The target was noroxomaritidine/norcraugsodine reductase.

Target sequence: MKRLQGKVAIVTASTQGIGFAIAERFAVEGAFVVISSRRQKNVDAAVEELRSKGLEVMGITCHVSNPQQRKELIEKTVQIYGKIDIVVSNAAINPTVDGILDTKESVIDKMWEVNVKASILLLQAASSYLNEGSSIILISSIAGYNPGKALAMYGVTKTALFGLTKALAAEMSPHTRVNCIAPGFVPTHFSDFLLNNEAIRRELEEKILLKRLGTAEEMAATAAFLASDDAAYITGETIVVAGGLQSRL

Starting minibinder sequence: SIEELEEEIIELLEEIANNPNKSRKKYESAVIIVFMMLQDSDDDDEDELEERLRKLIRALKKILAS

Predicted structure:
């Protein structure tokens, strides 16, 4: 099924993990997808992998906190494809385990800059190129629903995306829909060493109603639905994709 | 090395799990913290990953000492 046939999509932080899975799923469903992240070699590798599967992708290196690179990402996309139909804002950092009262101002500033402000500024740059029926997806986290002690500042930045989703949906209506995905526990290759330990794996899985970790592909399936005309009556919503995980960070 | 840091994290988590003075909830939280901090690694290179693992090790040692 080709629900995104001919659509042009930008997916930030899309060389690995959830962003890569979203980019692949969009391309499989017929979109032209711009792969982007801050390191050229990772962008090139992701593009090569997806092109080897016959998928229509290209790459543009972009650090989302860099104004010139945001501008170039948008302008090059429009130069090549003539439009933008879908933007997935997925870049985020989680650089500290300190409590809020112990977090250095520079770290707070950096988390806010990448996790919240960059999404706003990326959409400002893209807004005049968004077609009628365009779709915006912000990637938050289950951590945004109940920020925990050690990840609290990260969680606060993810909570901010819930409000941003509602505000942008109102402002960009009726021509552009804006929604948010809040993933639960989703492995990356960085977490393989933890998950190879059966006791640790079970500890994570016990907190989830479905008793298993989610996959990046499961997040991508929801993103493809939200980006498609099947979701035409959905805007301003956050969809939790967490297998029933109780939010309690 | 990355592998040595990863082994140390596993050892610290096991030490927290087996510590009679630590609640089960502290172990649960420690596991979640390590997993979630690694979930959003934002295109890290090897040096950035190493730094992140060292931060996690310091956090786990603090939990053991508390």
């Amino acid at each position: 099924m080709k629900r995104l046939q001919g659509k042009v999509a930008i997916v930030t932080a899309s060389t690995q993990g959830i962003g890569f899975a979203i980019a692949e799923r969009f391309a499989v469903e017929g979109a032209f997808v711009v792969i982007s992240s801050r390191r050229q070699k990772n962008v090139d590798a992701a593009v090569e992998e997806l092109r080897s599967k016959g998928l229509e992708v290209m790459g543009i290196t972009c650090h989302v906190s860099n104004p010139q690179q945001r501008k170039e990402l948008i302008e090059k996309t429009v130069q090549i494809y003539g439009k933008i139909d879908i933007v997935v804002s997925n870049a985020a950092i989680n650089p500290t385990v300190d409590g809020i009262l112990d977090t250095k101002e520079s770290v707070i500033d950096k988390m806010w800059e990448v996790n919240v402000k960059a999404s706003i500024l990326l959409l400002q740059a893209a807004s005049s190129y968004l077609n009628e029926g365009s779709s915006i997806i912000l990637i938050s986290s289950i951590a945004g629903y109940n920020p925990g002690k050690a990840l609290a500042m990260y969680g606060v930045t993810k909570t901010a995306l819930f409000g941003l989703t509602k505000a942008l949906a109102a402002e960009m209506s009726p021509h552009t829909r804006v929604n948010c995905i809040a993933p639960g526990f989703v492995p990356t290759h960085f977490s393989d060493f933890l998950l190879n330990n059966e006791a640790i794996r079970r500890e994570l899985e016990e907190k989830i109603l479905l008793k298993r970790l989610g996959t990046a592909e499961e997040m991508a399936a929801t993103a493809a639905f939200l980006a498609s005309d099947d979701a035409a009556y959905i805007t301003g919503e956050t969809i939790v994709v967490a297998g029933g995980l109780q939010s309690r960070l | 090395s990355i592998e040595e840091l990863e082994e140390e994290i596993i050892e610290l988590l096991e030490e927290i799990a087996n510590n009679p003075n630590k609640s089960r909830k502290k172990y649960e939280s420690a596991v979640i913290i390590v997993f979630m901090m690694l979930q959003d690694s934002d295109d890290d290179d090897e040096d950035e990953l190493e730094e992140r693992l060292r931060k996690l090790i310091r956090a786990l040692k603090k939990i053991l000492a508390s």

All structures and binding outcomes described here were computed, and none was measured.

Round 1 introduced E6->M, I9->E, Q39->K and S41->P into the binder. E6 and I9 had rested on target F193 and S41 on target F190, while Q39 hydrogen-bonded to the target backbone at G184 and V186. The result was a large predicted loss. K39 lay against target T188 without those bonds, E9 made no steady contact, and binder D40 lost target Y154. The missing hydrogen bonds and nonpolar packing probably both contributed, and the starting design remained the current lead.

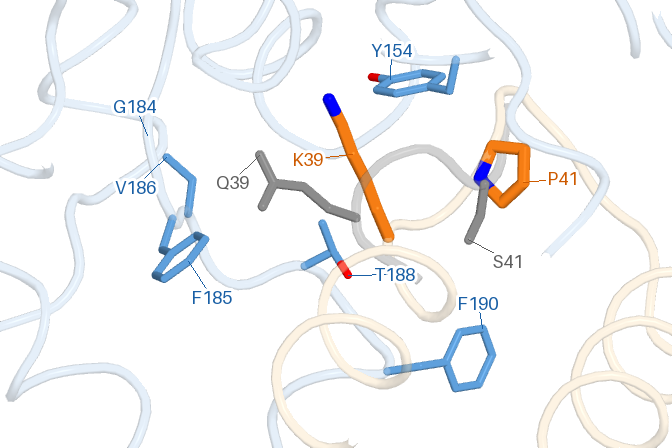
Q39->K and S41->P near target G184, V186, T188 and F190, with old side chains gray, new ones orange and target residues blue. Dashes in these pictures mark polar contacts in a single prediction; the text follows the consensus of the predictions, so the two can differ.

Round 2 combined E6->Q, E14->D, I33->F and S41->M. On the target, E6 had touched F193, E14 had hydrogen-bonded to N197, I33 had met V97 and A150, and S41 had met F190. This design ranked higher and became the current lead. F33 additionally reached target L151, M41 added a backbone hydrogen bond to target Q16, Q6 kept its contact, and D14 lost its partner. Fuller coverage of the nonpolar patch by F33 may have helped, although no mutation was tested alone.

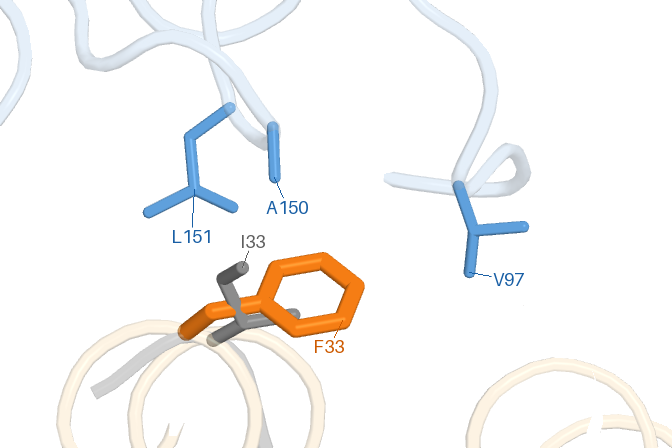
I33->F beside target V97, A150 and L151.

Round 3 tested E28->D, F35->Y, M41->L and L56->K. F35 had occupied a largely hydrophobic target pocket including F185, V186, P187, L194, L195 and L204. E28 had paired with target K207, M41 had contacted Q16 and F190, and L56 had grazed V97. The modelled interaction became much weaker. Y35 hydrogen-bonded to the backbone of target V186 but lost packing against P187 and L194, suggesting that the hydroxyl unsettled the ring. L41 also lost the bond to target Q16.

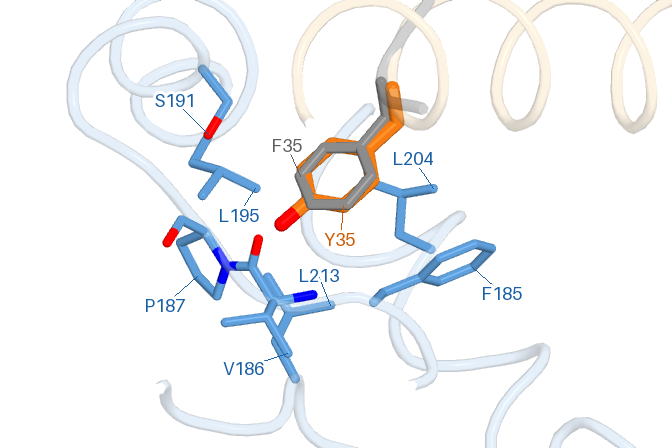
F35->Y among target F185, V186, P187 and L204.

In round 4, the mutations were F33->W, L38->K, D44->Q and R58->W. L38 had lain against target F190, F193 and L194, D44 had hydrogen-bonded to target S37, R38 and N42, F33 had covered its patch, and R58 had no steady partner. The design ranked far lower. K38 retained only target F190, Q44 lost the hydrogen bonds, and neither tryptophan found new partners. Placing a charge on a hydrophobic surface was a likely cost.

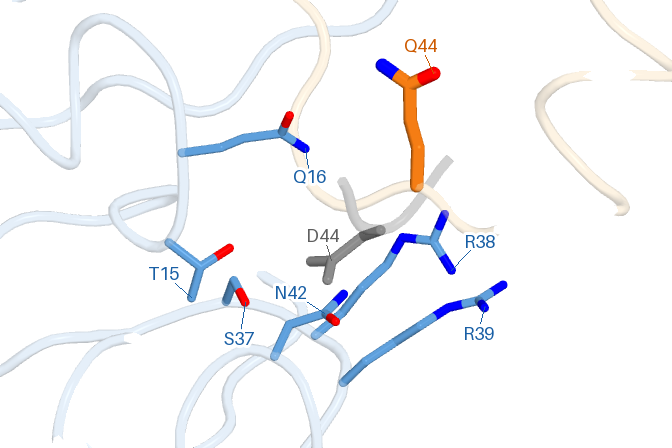
D44->Q near target S37, R38, R39 and N42.

Round 5 exchanged nonpolar residues through I10->F, L38->M, M41->F and A59->L. The first three sites had contacted the target surface formed by F190, F193 and L194, and A59 had touched target V97. These mutations were expected to reduce affinity greatly. F10 and M38 gained neighbours, but binder F33 lost target V97, and hydrogen bonds to target T15 and Q16 disappeared. The longer or bulkier side chains may have displaced nearby parts of the interface.

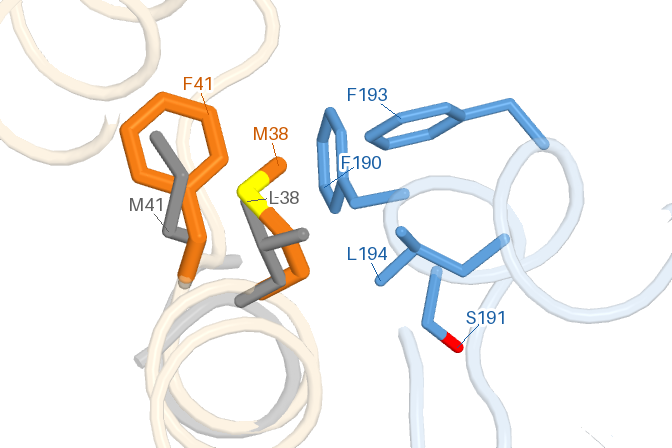
L38->M and M41->F against target F190, S191, F193 and L194.

Round 6 made V31->N, M36->Q, D40->I and R52->H. V31 had touched target E203 and L204, and M36 target L151 and F185. D40 and R52 had hydrogen-bonded to target Y154 and N94, respectively. Predicted binding was essentially unchanged, and the current lead stayed. Q36 kept the same neighbours, N31 shifted to target I200, and H52 only brushed N94. I40 packed against target I93, N94 and Y154, perhaps offsetting the lost hydrogen bonds.

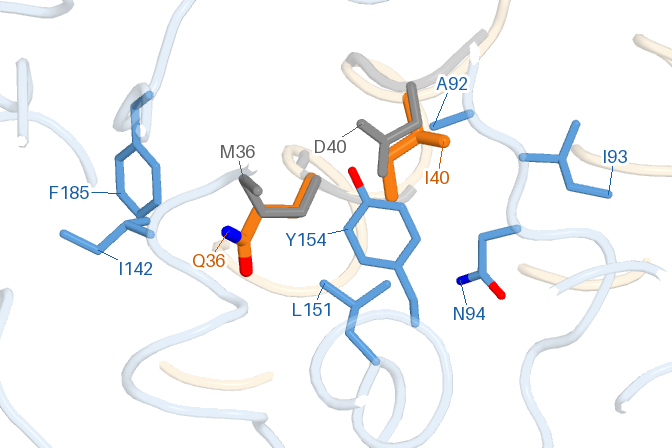
D40->I and M36->Q with target I93, N94, L151, Y154 and F185.

Round 7 brought R24->H, F33->T, D44->I and K55->V. R24 had formed a salt bridge with target E203, and K55 a hydrogen bond with the backbone of target P95; F33 and D44 had the contacts already described. The variant ranked about level with the current lead and was not kept. H24 hydrogen-bonded to target E203, T33 retained only A150, and V55 made little contact. I44 moved onto target F190 and binder M37 gained T96 and V97, possibly compensating.

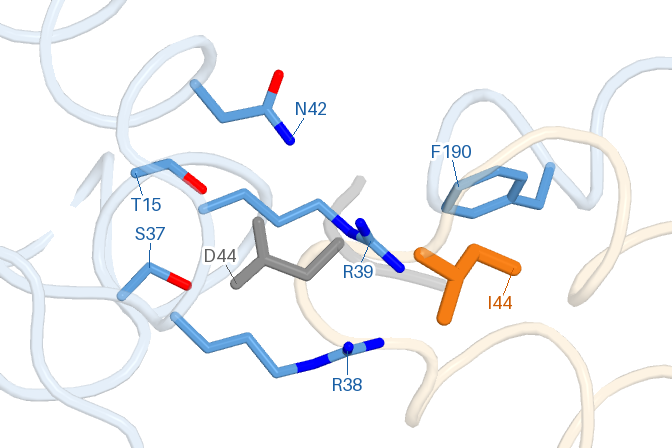
D44->I with target S37, R38, N42 and F190.

Round 8 examined F35->W, D45->T, L49->N and K55->M. On the target, F35 had filled its pocket, D45 had paired with R38, L49 had touched F190, and K55 had engaged P95 and V97. A predicted loss followed. W35 reached target L213 but left L194, and binder Q39 lost its hydrogen bonds to the target backbone, suggesting that the larger ring disturbed its surroundings. The salt bridge at position 45 and the hydrogen bond at 55 also vanished.

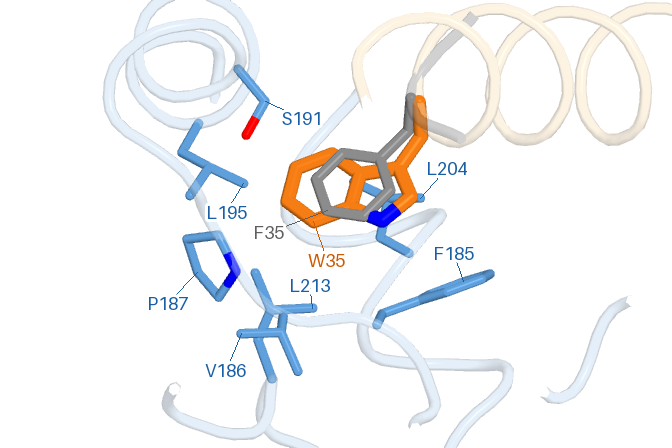
F35->W among target F185, V186, L204 and L213.

Round 9 comprised F35->H, L38->R, R52->Y and A59->L. F35 and L38 had occupied adjoining hydrophobic sites, R52 had bonded to the backbone of target N94, and A59 had touched target V97. The modelled interaction weakened sharply. H35 bonded to the backbone of target V186 but packed only against F185 and L204, while the new arginine kept only target F190. Lost hydrophobic packing probably outweighed the contacts Y52 gained with target V97 and F190.

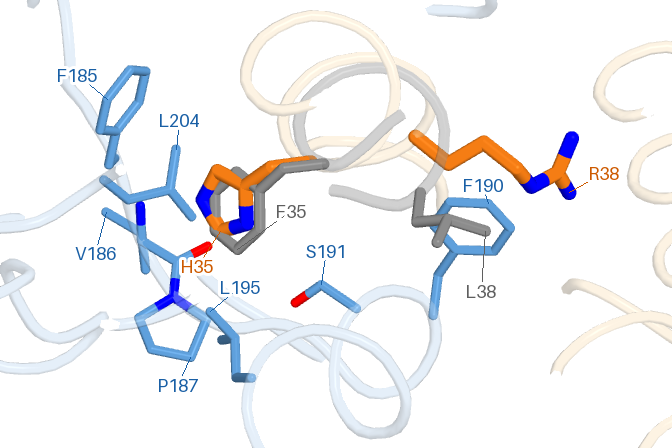
F35->H and L38->R near target F185, V186, F190 and L204.

Round 10 applied V34->S, M41->A, D44->P and K55->V. The old residues had contacted, in order, target L194, Q16 and F190, the region around R38, and P95 and V97. There was no clear predicted gain or loss, so the current lead stood. S34, A41 and V55 made only glancing contacts, whereas P44 settled on target F190. That packing, with new contacts from binder M37 to target P95 and T96, may have balanced the losses.

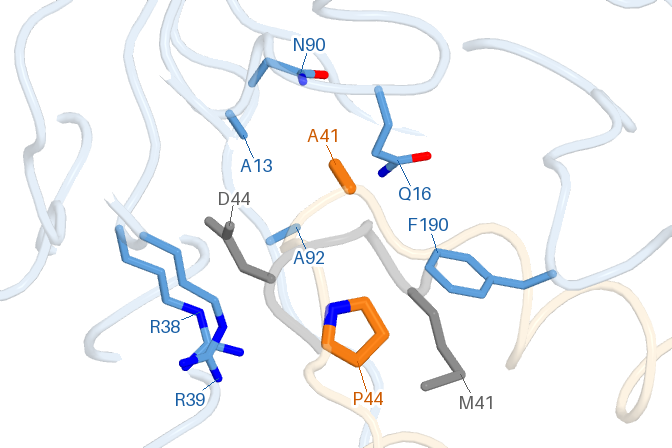
D44->P and M41->A near target Q16, R38, A92 and F190.

Round 11 joined E28->S and D42->Q with D44->P and K55->V. E28 had paired with target K207 but sat near the like-charged E203, while D42 had touched target Q16 and formed a salt bridge with target R38. The combination was expected to enhance affinity and became the current lead. S28 hydrogen-bonded to both E203 and K207 of the target. Q42 packed against target A13 and A91 and bonded to the backbone of N90 and A92. Because the other two mutations had appeared in the neutral round 10, relief of charge repulsion and the new loop contacts were plausible explanations, though neither was isolated.

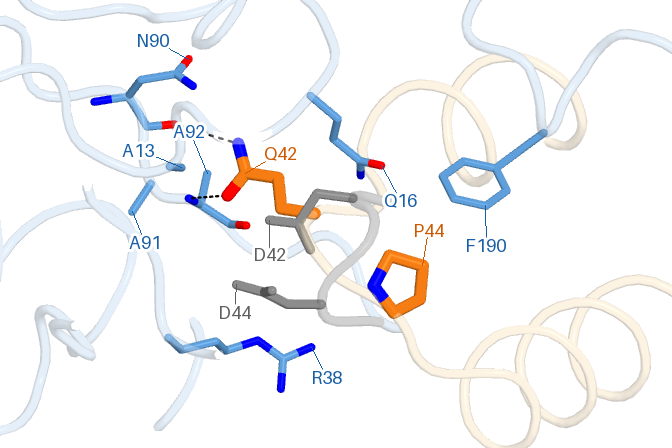
D42->Q and D44->P with target A13, R38, N90, A92 and F190.

Round 12 introduced Q6->M, K25->P, Y27->M and A59->V. Q6, Y27 and A59 had touched target F193, E203 and V97, respectively, and K25 had no steady partner. The design ranked lower. The replacements kept the same partners, so their contacts did not explain the result. Proline may have distorted the binder's second helix, where S28 lost its bond to target E203.

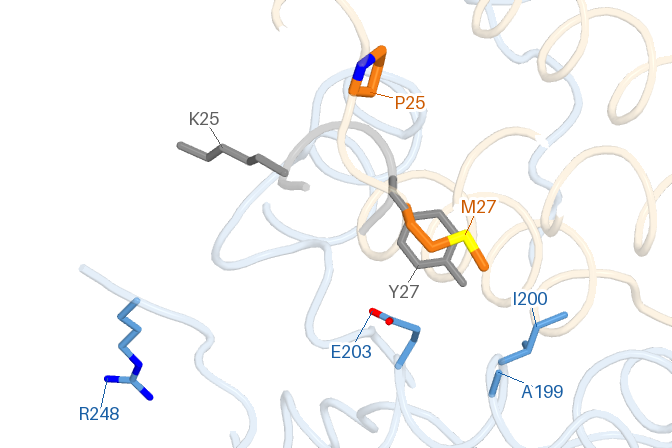
Y27->M and K25->P with target A199, I200, E203 and R248.

Round 13 tested I9->T, I32->T, F33->T and P44->I. On the target, I9 had met F193, I32 had met F185 and K207, F33 had covered its patch, and P44 had touched F190. The modelled interaction grew weaker. T32 lost target K207, T33 lost V97 and L151, and binder Q42 lost its bonds to target R38 and N90. Thinner nonpolar packing may have had a cumulative cost, since T33 had been tolerated in round 7.

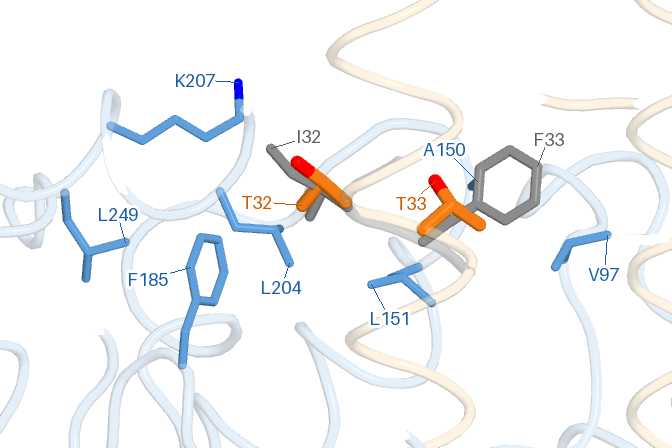
F33->T and I32->T beside target V97, A150, L151, F185 and K207.

In round 14, R24->H, S28->D, Q39->L and E48->D altered polar contacts. R24 and S28 had engaged target E203, Q39 the target backbone at G184 and V186, and E48 target R38 and R39. The outcome was a predicted loss. H24 and D48 kept their partners, but L39 merely rested on target P187, and D28, although paired with target K207, returned a negative charge beside E203. Repulsion and the missing backbone bonds were the likely causes.

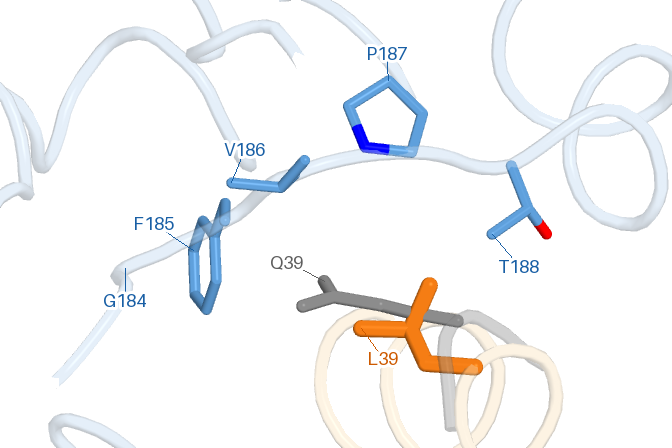
Q39->L beside target G184, V186 and P187.

Round 15 combined Y27->K, F35->M, E48->N and R52->E. Y27 had touched target E203, F35 had filled its pocket, E48 had paired with target R38 and R39, and R52 had bonded to target N94. This variant ranked much lower. M35 preserved most pocket contacts, whereas the other three replacements largely disengaged and binder R24 lost its salt bridge. Those losses may have mattered as much as removal of the aromatic ring.

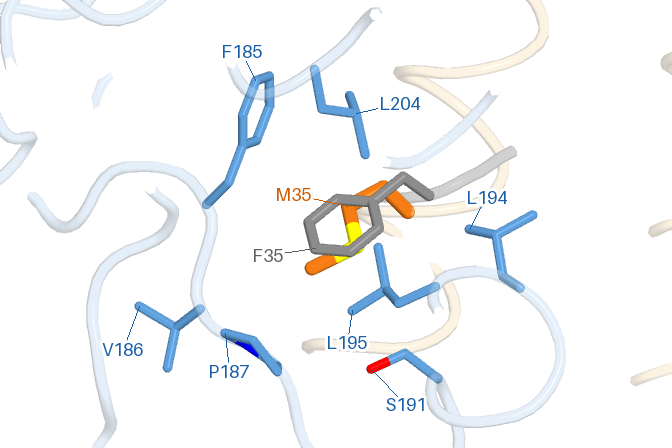
F35->M among target F185, P187, L194, L195 and L204.

The best design came from round 11. It carried E6->Q, E14->D, E28->S, I33->F, S41->M, D42->Q, D44->P and K55->V, ranked higher than the start, and had a confidently predicted interface.

Final sequence: SIEELQEEIIELLDEIANNPNKSRKKYSSAVIFVFMMLQDMQDPDEDELEERLRVLIRALKKILAS

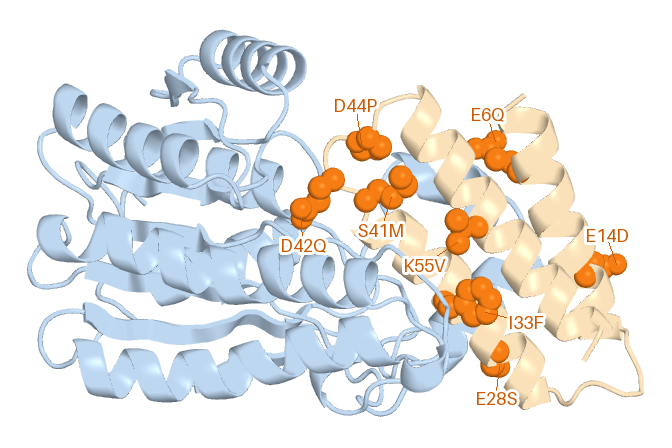
The final complex, with the target pale blue, the binder pale orange and side chains that differ from the start as orange spheres.

Overall, the predictions favored an interface carried by the binder's second helix and the following loop. At its centre were F35, in the pocket lined by target F185, L195 and L204, and L38, against target F190, F193 and L194. Beside them, Q39 supplied an amide for bonding to the target backbone. Every design that replaced one of these three ranked lower, although always alongside other mutations. The preferred surroundings were nonpolar side chains at binder positions 9, 32 and 33, a small neutral hydrogen-bonding residue at 28, glutamine at 42, and acids at 45 and 48 facing the target's R38 and R39 region. Positions 44 and 55 appeared more tolerant. The predictions argued against polar or larger rings at 35, positive charge at 38 or 39, an acid beside target E203, and adding bulk at several packed sites at once.